The target is a lysozyme inhibitor LprI-like N-terminal domain-containing protein from Rhodobacterales.

Target sequence: MRGGRIFGIGMALLLAARPAVAQDILYSDDATRACLTAAQDSVAQEACIGASANACMSANDLGGTTMGMGGCLDREYQYWDGLLNAYYQTAIARAKKMDAEVRAYTPEAAVAEQTLREMQRAWIPYRDAACDFERAQWGGGTGGGPAAVGCLMRMTGEQALSLGRFGYGQ

Starting binder sequence: SLRRRLEDLAKAASEGQARYQLKERVRRLALDFHRSDGGGDADDPDAREFRRLAVAFMNNGDPEILEKLIRSFERIVRRRR

Here is the predicted structure of the unmutated complex.
């Protein structure tokens, strides 16, 4: 088994060639996490969306440029996307429990899991189209990028909070 | 005009219009500014400040951000006499 030495060196160099990461953007989820911890109801929770992106845009010299605004918004969008995925799994688990209880009495109504999956499957392309429409309102102008990413962040945050409220029995 | 749209926004804010209505006014102002001469200039500090504040206000509707946004845009309008 001697064929790996040459490949190992070449593969290590290729694996070290990662895409550049924008390291001059000061971003943290802390503002959003703190806001959510303090929130007392769903209206207050939804007002937390954008808190970390806004802090990021204020903290960075490039935060008023298209690139800086887009980067800050994308980072908080990724935060909400992660929460959406986690909350969706919890929501599925609760929907399964609801269906098990309903099946005992009204079996034809035990469709919570099925309709939740169908809703989320339909929601993803709807969100993407809605945010494409937001971009299109800029007519090809440079403000369209931040508007589209901001739209993705806001809609994904709203969906994550909605599924979180359902999944934990709010 | 941009000046009139700014004046309408400031009046709506002082009258306590609902958050979503103020967001619509800010979005319209930002679009009109972008389409105006010099609105897309990335090197203009006042334009950068306005764009940052407009995006930040769209995210959460913070009244303090709206006040800063209005003051920032007043400087822009003043230059365009």
């Amino acid at each position: 088994m001697r064929g790996g030495r040459i490949f190992g060196i070449g593969m290590a160099l290729l694996l070290a060639a990662r895409p550049a990461v924008a390291q001059d953007i000061l971003y943290s989820d802390d503002a959003t996490r703190a806001c959510l911890t303090a929130a007392q109801d769903s209206v207050a929770q939804e007002a937390c969306i954008g808190a970390s992106a806004n802090a990021c845009m204020s903290a960075n010299d490039l935060g008023g440029t298209t690139m800086g605004m887009g980067g800050c918004l994308d980072r908080e969008y990724q935060y909400w996307d992660g929460l959406l995925n986690a909350y969706y799994q919890t929501a599925i688990a609760r929907a399964k429990k609801m269906d098990a209880e309903v099946r005992a009495y009204t079996p034809e109504a035990a469709v919570a899991e099925q309709t939740l999956r169908e809703m989320q499957r339909a929601w993803i392309p709807y969100r993407d189209a809605a945010c494409d429409f937001e971009r299109a309102q800029w007519g090809g102008g440079t403000g369209g990028g931040p508007a589209a990413v901001g739209c993705l962040m806001r809609m994904t945050g709203e969906q994550a909070l909605s599924l979180g409220r359902f999944g934990y029995g709010q | 005009s941009l000046r009139r749209r700014l004046e309408d926004l400031a009046k709506a804010a002082s009258e306590g219009q609902a958050r979503y209505q103020l967001k619509e006014r800010v979005r319209r102002l930002a679009l009109d500014f972008h389409r105006s001469d010099g609105g897309g200039d990335a090197d203009d500090p006042d334009a950068r400040e306005f764009r940052r504040l407009a995006v930040a206000f769209m995210n959460n509707g913070d009244p303090e951000i709206l006040e800063k946004l209005i003051r920032s845009f007043e400087r822009i309008v003043r230059r365009r006499r």

All structures and binding outcomes described here are computed predictions rather than measurements.

## Design 1: Asn59Gln

The starting binder is the first template. Its Asn59, in helix 3, rests against the target's Gly50 and Met153 and hydrogen-bonds to Asn54. What happens if this amide reaches one carbon farther?

Result: The modelled interface deteriorates, and the binder has no reliable placement. The longer side chain may overshoot its hydrogen-bond partner.

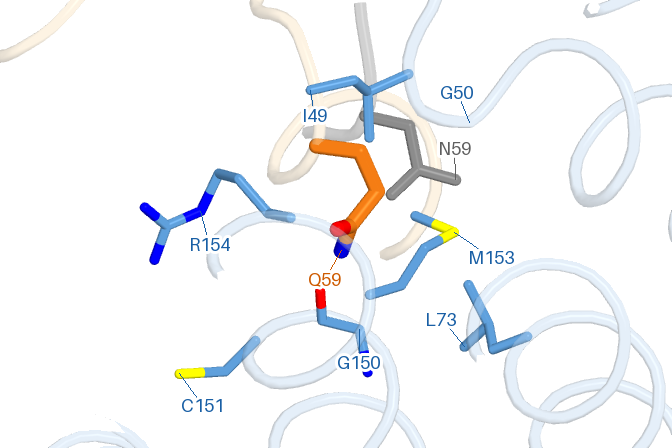
Asn59Gln near target Gly50, Met153 and Arg154, with the old side chain gray, the new one orange and target residues blue. The close-ups each come from a single predicted structure, whose polar contacts are dashed; the description keeps to bonds found in a majority of the models.

## Design 2: Arg48Tyr + Val55Trp

In helix 3, Arg48 touches the target's Gly64, while Val55 sits against its Met57, Met69 and Leu73. How do large aromatic rings fare here?

Result: Together they make the modelled interface deteriorate, leaving the pose uncertain. Tryptophan might be too bulky, or the arginine might be missed, but the effects cannot be separated.

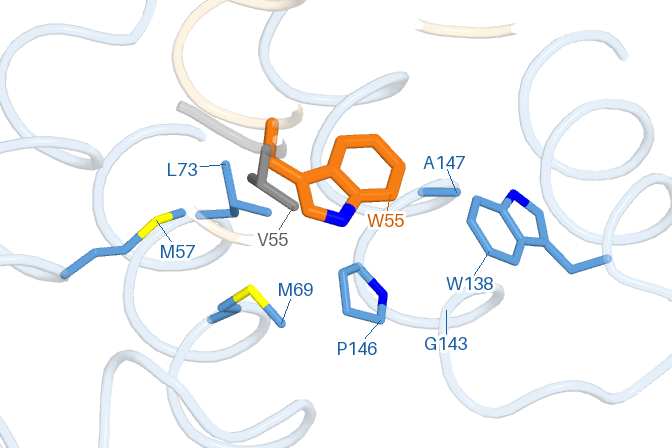
Val55Trp among target Met57, Met69, Leu73 and Trp138.

## Design 3: Ala30Tyr

Ala30, in helix 2, lies against the target's Trp138. What comes of offering that ring an aromatic partner?

Result: The modelled interface deteriorates, with no dependable docking arrangement. A methyl group lets a helix approach closely, and tyrosine probably needs more room than this spot allows.

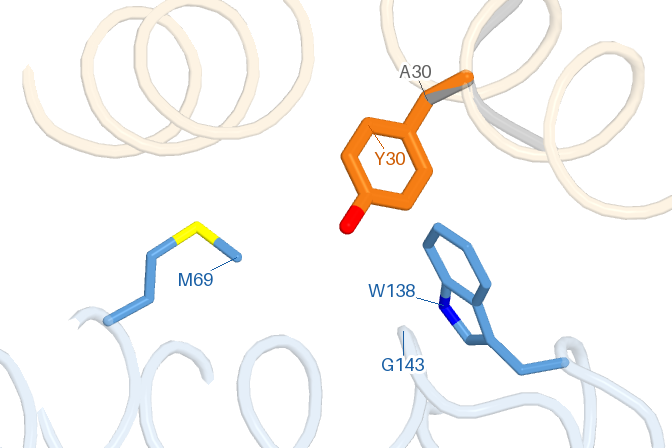
Ala30Tyr, overlaid on the template's pose, near target Met69, Trp138 and Gly143.

## Design 4: Val55Asn

Val55 meets the target's Met57, Met69 and Leu73. Can a polar side chain of similar size do the job?

Result: No convincing pose emerges, and the modelled interface deteriorates. These hydrophobic neighbours would likely offer an amide little in return for the water it gives up.

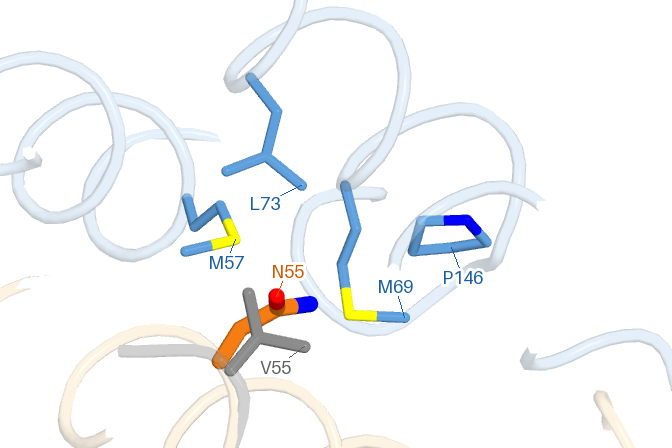
Val55Asn, superimposed on the template's pose, beside target Met57, Met69 and Leu73.

## Design 5: Arg27His

From helix 2, Arg27 hydrogen-bonds to the target's Gln137. What does histidine make of this position?

Result: The modelled interface deteriorates, and where the binder sits becomes unclear. Shorter and mostly uncharged, histidine may lack the reach or the charge this site favors.

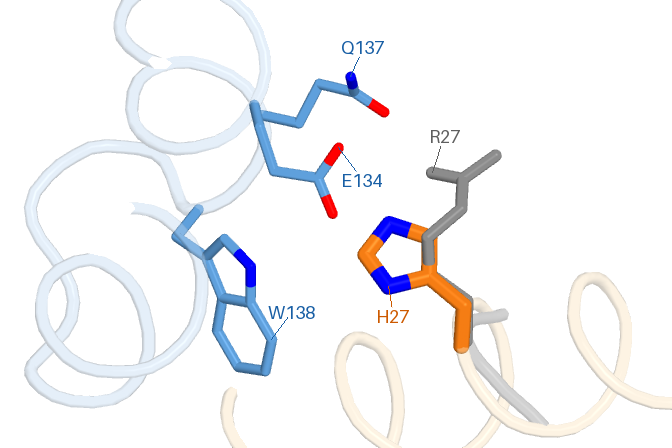
Arg27His, overlaid on the template's pose, near target Glu134, Gln137 and Trp138.

## Design 6: Leu31Ile

Leu31, also in helix 2, leans on the target's Trp138. Does moving the side chain's branch nearer the backbone matter?

Result: It does: the modelled interface improves, and this design becomes the template. Ile31 still touches Trp138, while the binder's Asn59 gains a hydrogen bond to the target's Arg154. A subtle change in seating may be responsible, though the local contacts do not explain the gain.

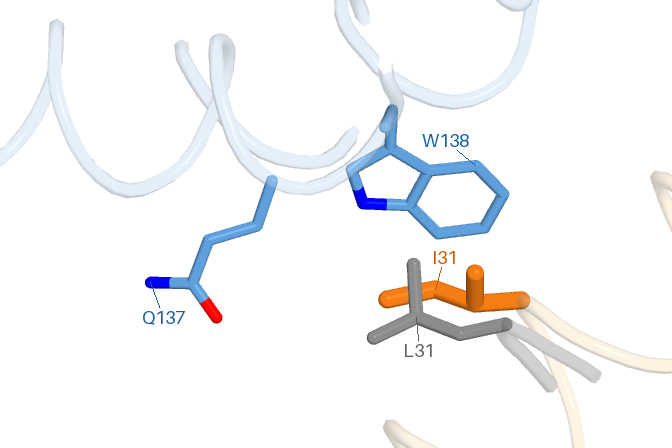
Leu31Ile beside target Gln137 and Trp138.

## Design 7: Ala56Gln

Ala56, in helix 3, touches the target's Asn54 and hydrogen-bonds to it through the binder's backbone. What follows from putting a long polar side chain here?

Result: The modelled interface improves, so Gln56 joins the template. It keeps the earlier contacts, adds hydrogen bonds to the target's Asn54 backbone and Ser58, and lies along Met57. Glutamine seems to suit this mixed surface, with a stem for packing and a tip for hydrogen bonding.

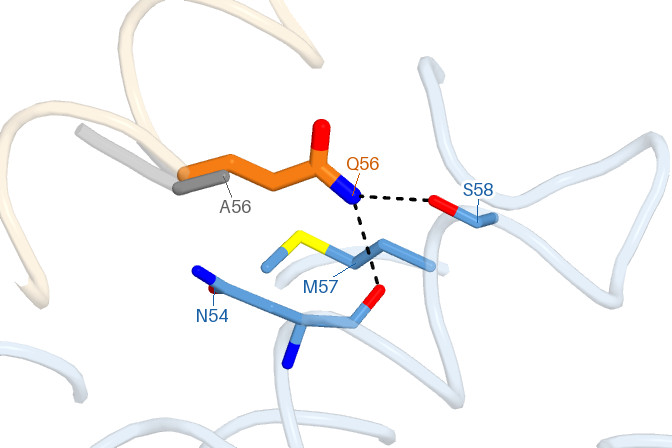
Ala56Gln with target Asn54, Met57 and Ser58.

## Design 8: Arg51Asp

Arg51, in helix 3, lies against the target's Met69 and hydrogen-bonds to the backbone of Gly64. How does the interface respond to a short side chain of opposite charge?

Result: The modelled interface deteriorates sharply. The binder shifts, and Asp51 instead meets the target's Trp138, Thr142 and Gly143. Among the binder's other residues, Ile31 leaves Trp138, Arg52 leaves Met57, and Asp41 loses a hydrogen bond to Thr142. Arginine probably helps set the pose, since aspartate can neither reach as far nor donate a hydrogen bond to a backbone carbonyl.

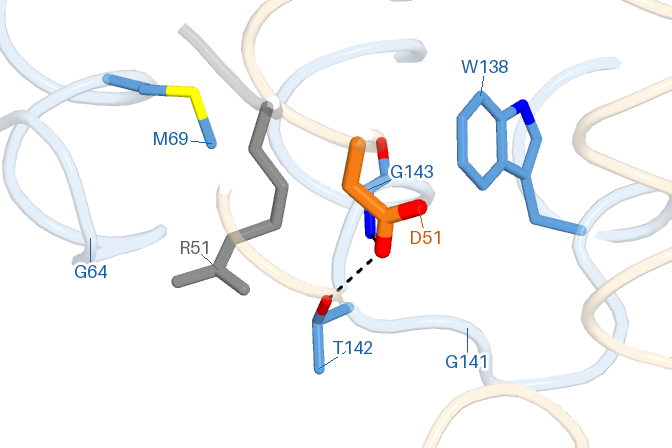
Arg51Asp with target Gly64, Met69, Trp138, Thr142 and Gly143.

## Design 9: Arg27Lys

The template still has Arg27 hydrogen-bonded to the target's Gln137. What if the positive charge sits on lysine instead?

Result: With lysine the modelled interface improves, and the substitution is carried forward. Lys27 retains the bond to Gln137 and forms a salt bridge with the target's Glu134. Taken with the histidine design, this suggests a need for length and positive charge, with lysine's compact tip fitting best.

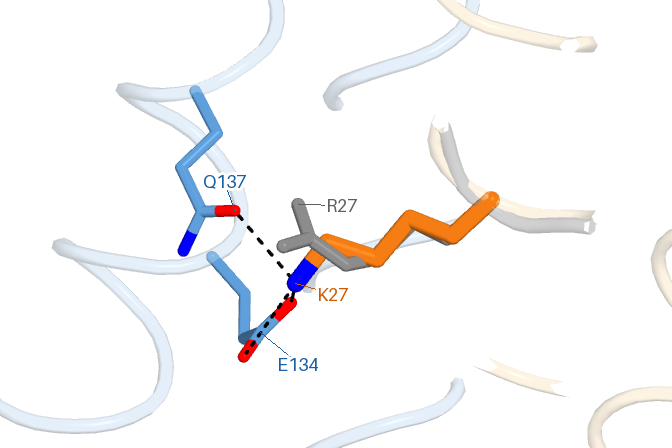
Arg27Lys beside target Glu134 and Gln137.

## Design 10: Val55Phe

Val55 still contacts the target's Met57, Met69 and Leu73. How does a phenyl ring fare among them?

Result: The modelled interface improves, making this the new template. Phe55 gives up Leu73 but keeps both methionines and extends to the target's Trp138, Gly143, Pro146 and Ala147. The binder's Asp41 also gains a hydrogen bond to the target's Thr66 backbone. The ring appears to fill a hydrophobic hollow that valine only partly occupies, so aromatic character alone is unlikely to explain the earlier tryptophan design's setback.

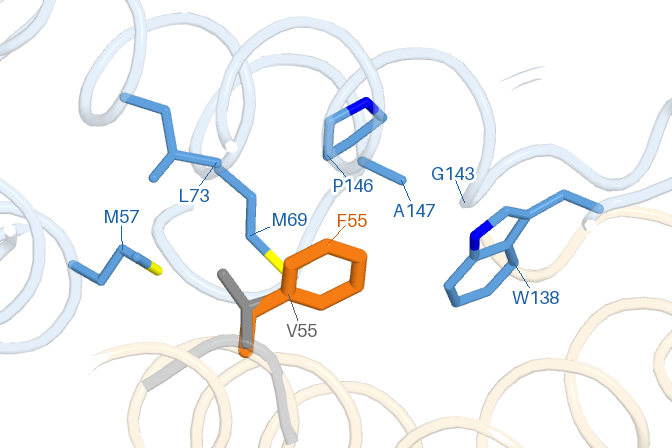
Val55Phe among target Met57, Met69, Trp138, Pro146 and Ala147.

## Design 11: His34Gln + Ala42Asp

His34, in helix 2, touches the target's Trp138 and Gly143 and hydrogen-bonds to the latter's backbone. Ala42, in a binder loop, has no consistent partner. What do an amide and an acid bring?

Result: The pair is kept, because the modelled interface improves. Gln34 hydrogen-bonds to the target's backbone at Trp138, Thr142 and Gly143, and touches Trp138 and Gly141. Asp42 meets the target's Thr65 and bonds to the Thr66 backbone, while the binder's Asp41 lets go of Thr66. The binder's Met58 also reaches Trp138. Both new side chains plausibly suit exposed backbone groups, but neither can be credited alone.

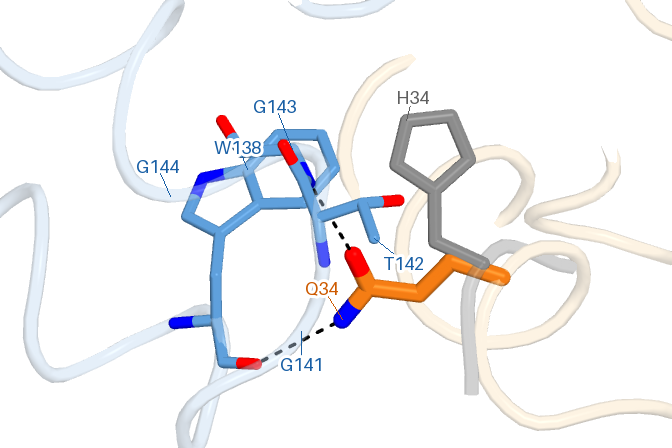
His34Gln beside target Trp138, Gly141, Thr142 and Gly143.

## Design 12: Phe55Leu + Asn59Met

Phe55 spans the target's hollow from Met57 and Met69 to Trp138 and Pro146. Asn59 touches the target's Gly50 and hydrogen-bonds to Asn54. Can flexible hydrophobic side chains stand in for them?

Result: The modelled interface deteriorates by a wide margin. Leu55 holds only the methionines. Met59 trades the old partners for the target's Leu73 and a bond from its own backbone to Arg154. The binder's Asp42 and Gln56 lose contacts too. An underfilled hollow and a missing amide could each contribute.

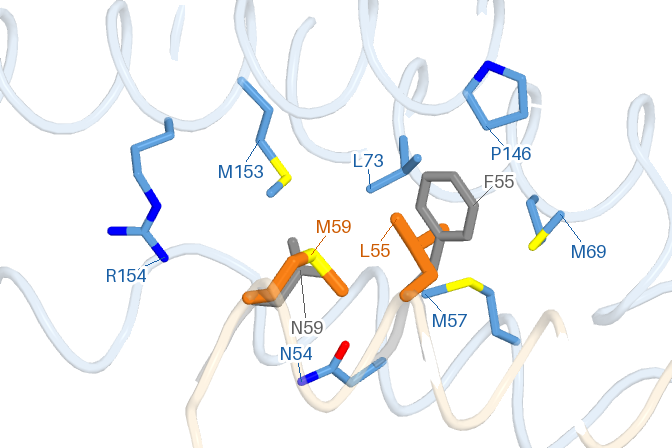
Phe55Leu + Asn59Met near target Asn54, Met57, Met69, Leu73 and Arg154.

## Design 13: Arg71Glu

Arg71, in helix 4, makes no lasting contact with the target. Does reversing its charge register?

Result: The modelled interface is essentially unchanged, and the template keeps arginine. Glu71 finds no steady partner either, so this position probably lies too far away to matter much.

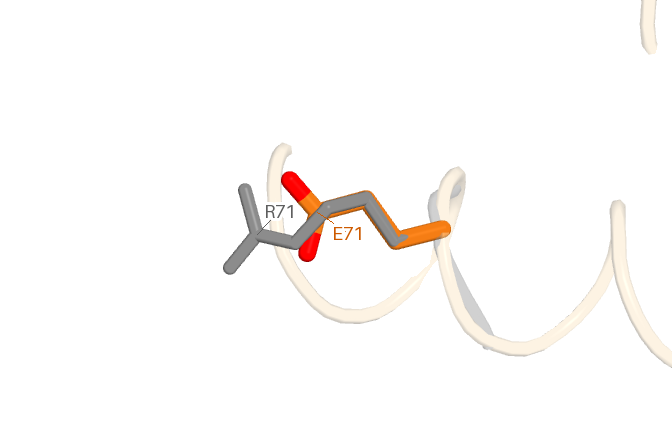
Arg71Glu, with no target residue close enough to draw.

## Design 14: Arg52Lys

Arg52, in helix 3, rests on the target's Met57 and Gly63. What does lysine do in its place?

Result: The modelled interface holds about level, and the template stands. Lys52 keeps Met57 but not Gly63. The hydrocarbon stem common to both residues may supply the useful packing.

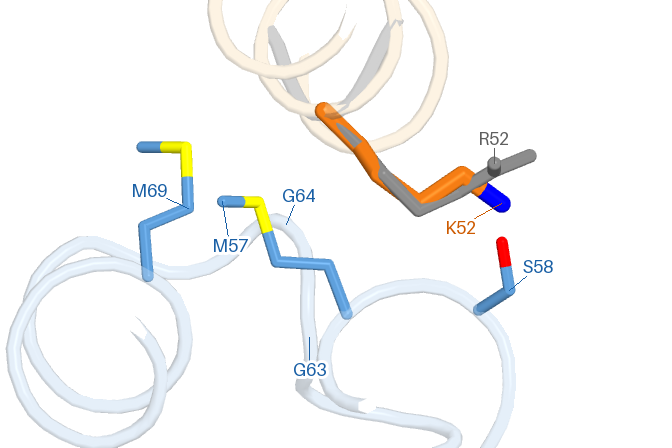
Arg52Lys near target Met57, Ser58 and Gly63.

## Design 15: Phe55Asn + Ile65Val

Phe55 occupies the target's hollow between the methionines and Trp138, while Ile65, in helix 4, only grazes the target's Asn54. What happens when both shrink and position 55 turns polar?

Result: The modelled interface deteriorates. Asn55 touches only Met57 and Met69, and Val65 has no regular partner. The binder's Met58 also loses Trp138, and its Asn59 loses Gly50. Removing the ring is the likelier cause, given the earlier asparagine design, although this pairing cannot establish it.

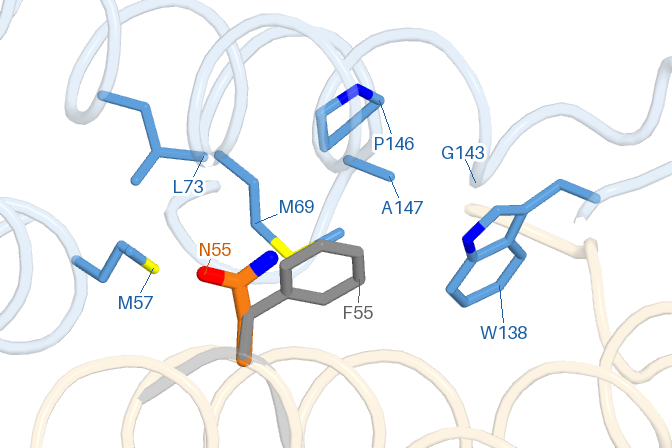
Phe55Asn among target Met57, Met69, Trp138 and Pro146.

## Design 16: Glu15Asp

Glu15, in helix 1, has no stable contact with the target. Does shortening this acid make a difference?

Result: Little changes in the modelled interface, and the substitution is not adopted. Asp15 likewise stays clear of the target. The binder's Met58 slips off the target's Trp138 without evident cost, suggesting that this contact is dispensable.

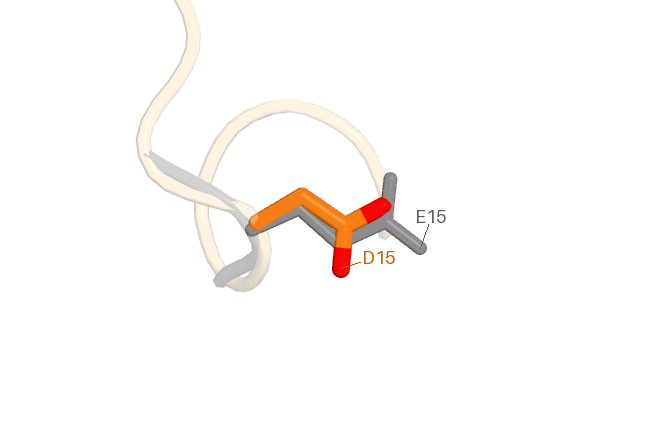
Glu15Asp, with no target residue within drawing range.

## What the target asks of a binder

The best design overall is Design 11, carrying Arg27Lys + Leu31Ile + His34Gln + Ala42Asp + Val55Phe + Ala56Gln. Its modelled interface is far better than that of the starting binder and is predicted with confidence.

Final binder sequence: SLRRRLEDLAKAASEGQARYQLKERVKRLAIDFQRSDGGGDDDDPDAREFRRLAFQFMNNGDPEILEKLIRSFERIVRRRR

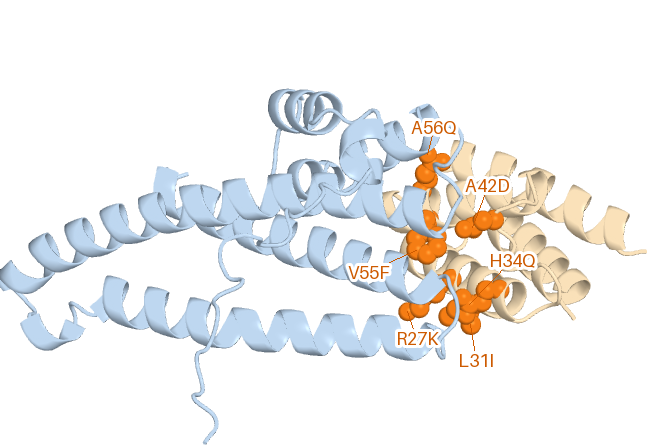
The final complex, with the target pale blue, the binder pale orange and side chains that differ from the start as orange spheres.

The predictions favor a hydrophobic centre built on binder helices 2 and 3. Phenylalanine at position 55 spans the hollow lined by the target's Met57, Met69, Trp138 and Pro146, while a small Ala30 and a branched Ile31 settle against Trp138.

Around that centre, they favor polar side chains of suitable reach: Lys27 for the target's Glu134 and Gln137, Arg51 for its Gly64 backbone and Met69, Gln56 for its Asn54 and Ser58, and Asn59 for its Asn54. Gln34 and Asp42, supported only as a pair, bond to the target's backbone around Thr142 and Thr66. Position 52 accepts arginine or lysine, and the substitutions at 15 and 71 matter little.

The predictions argue against a bulky ring at 30, histidine at 27, aspartate at 51, asparagine at 55 and glutamine at 59. Tyrosine at 48, tryptophan or leucine at 55 and methionine at 59 also warrant caution, though each appears only alongside another substitution.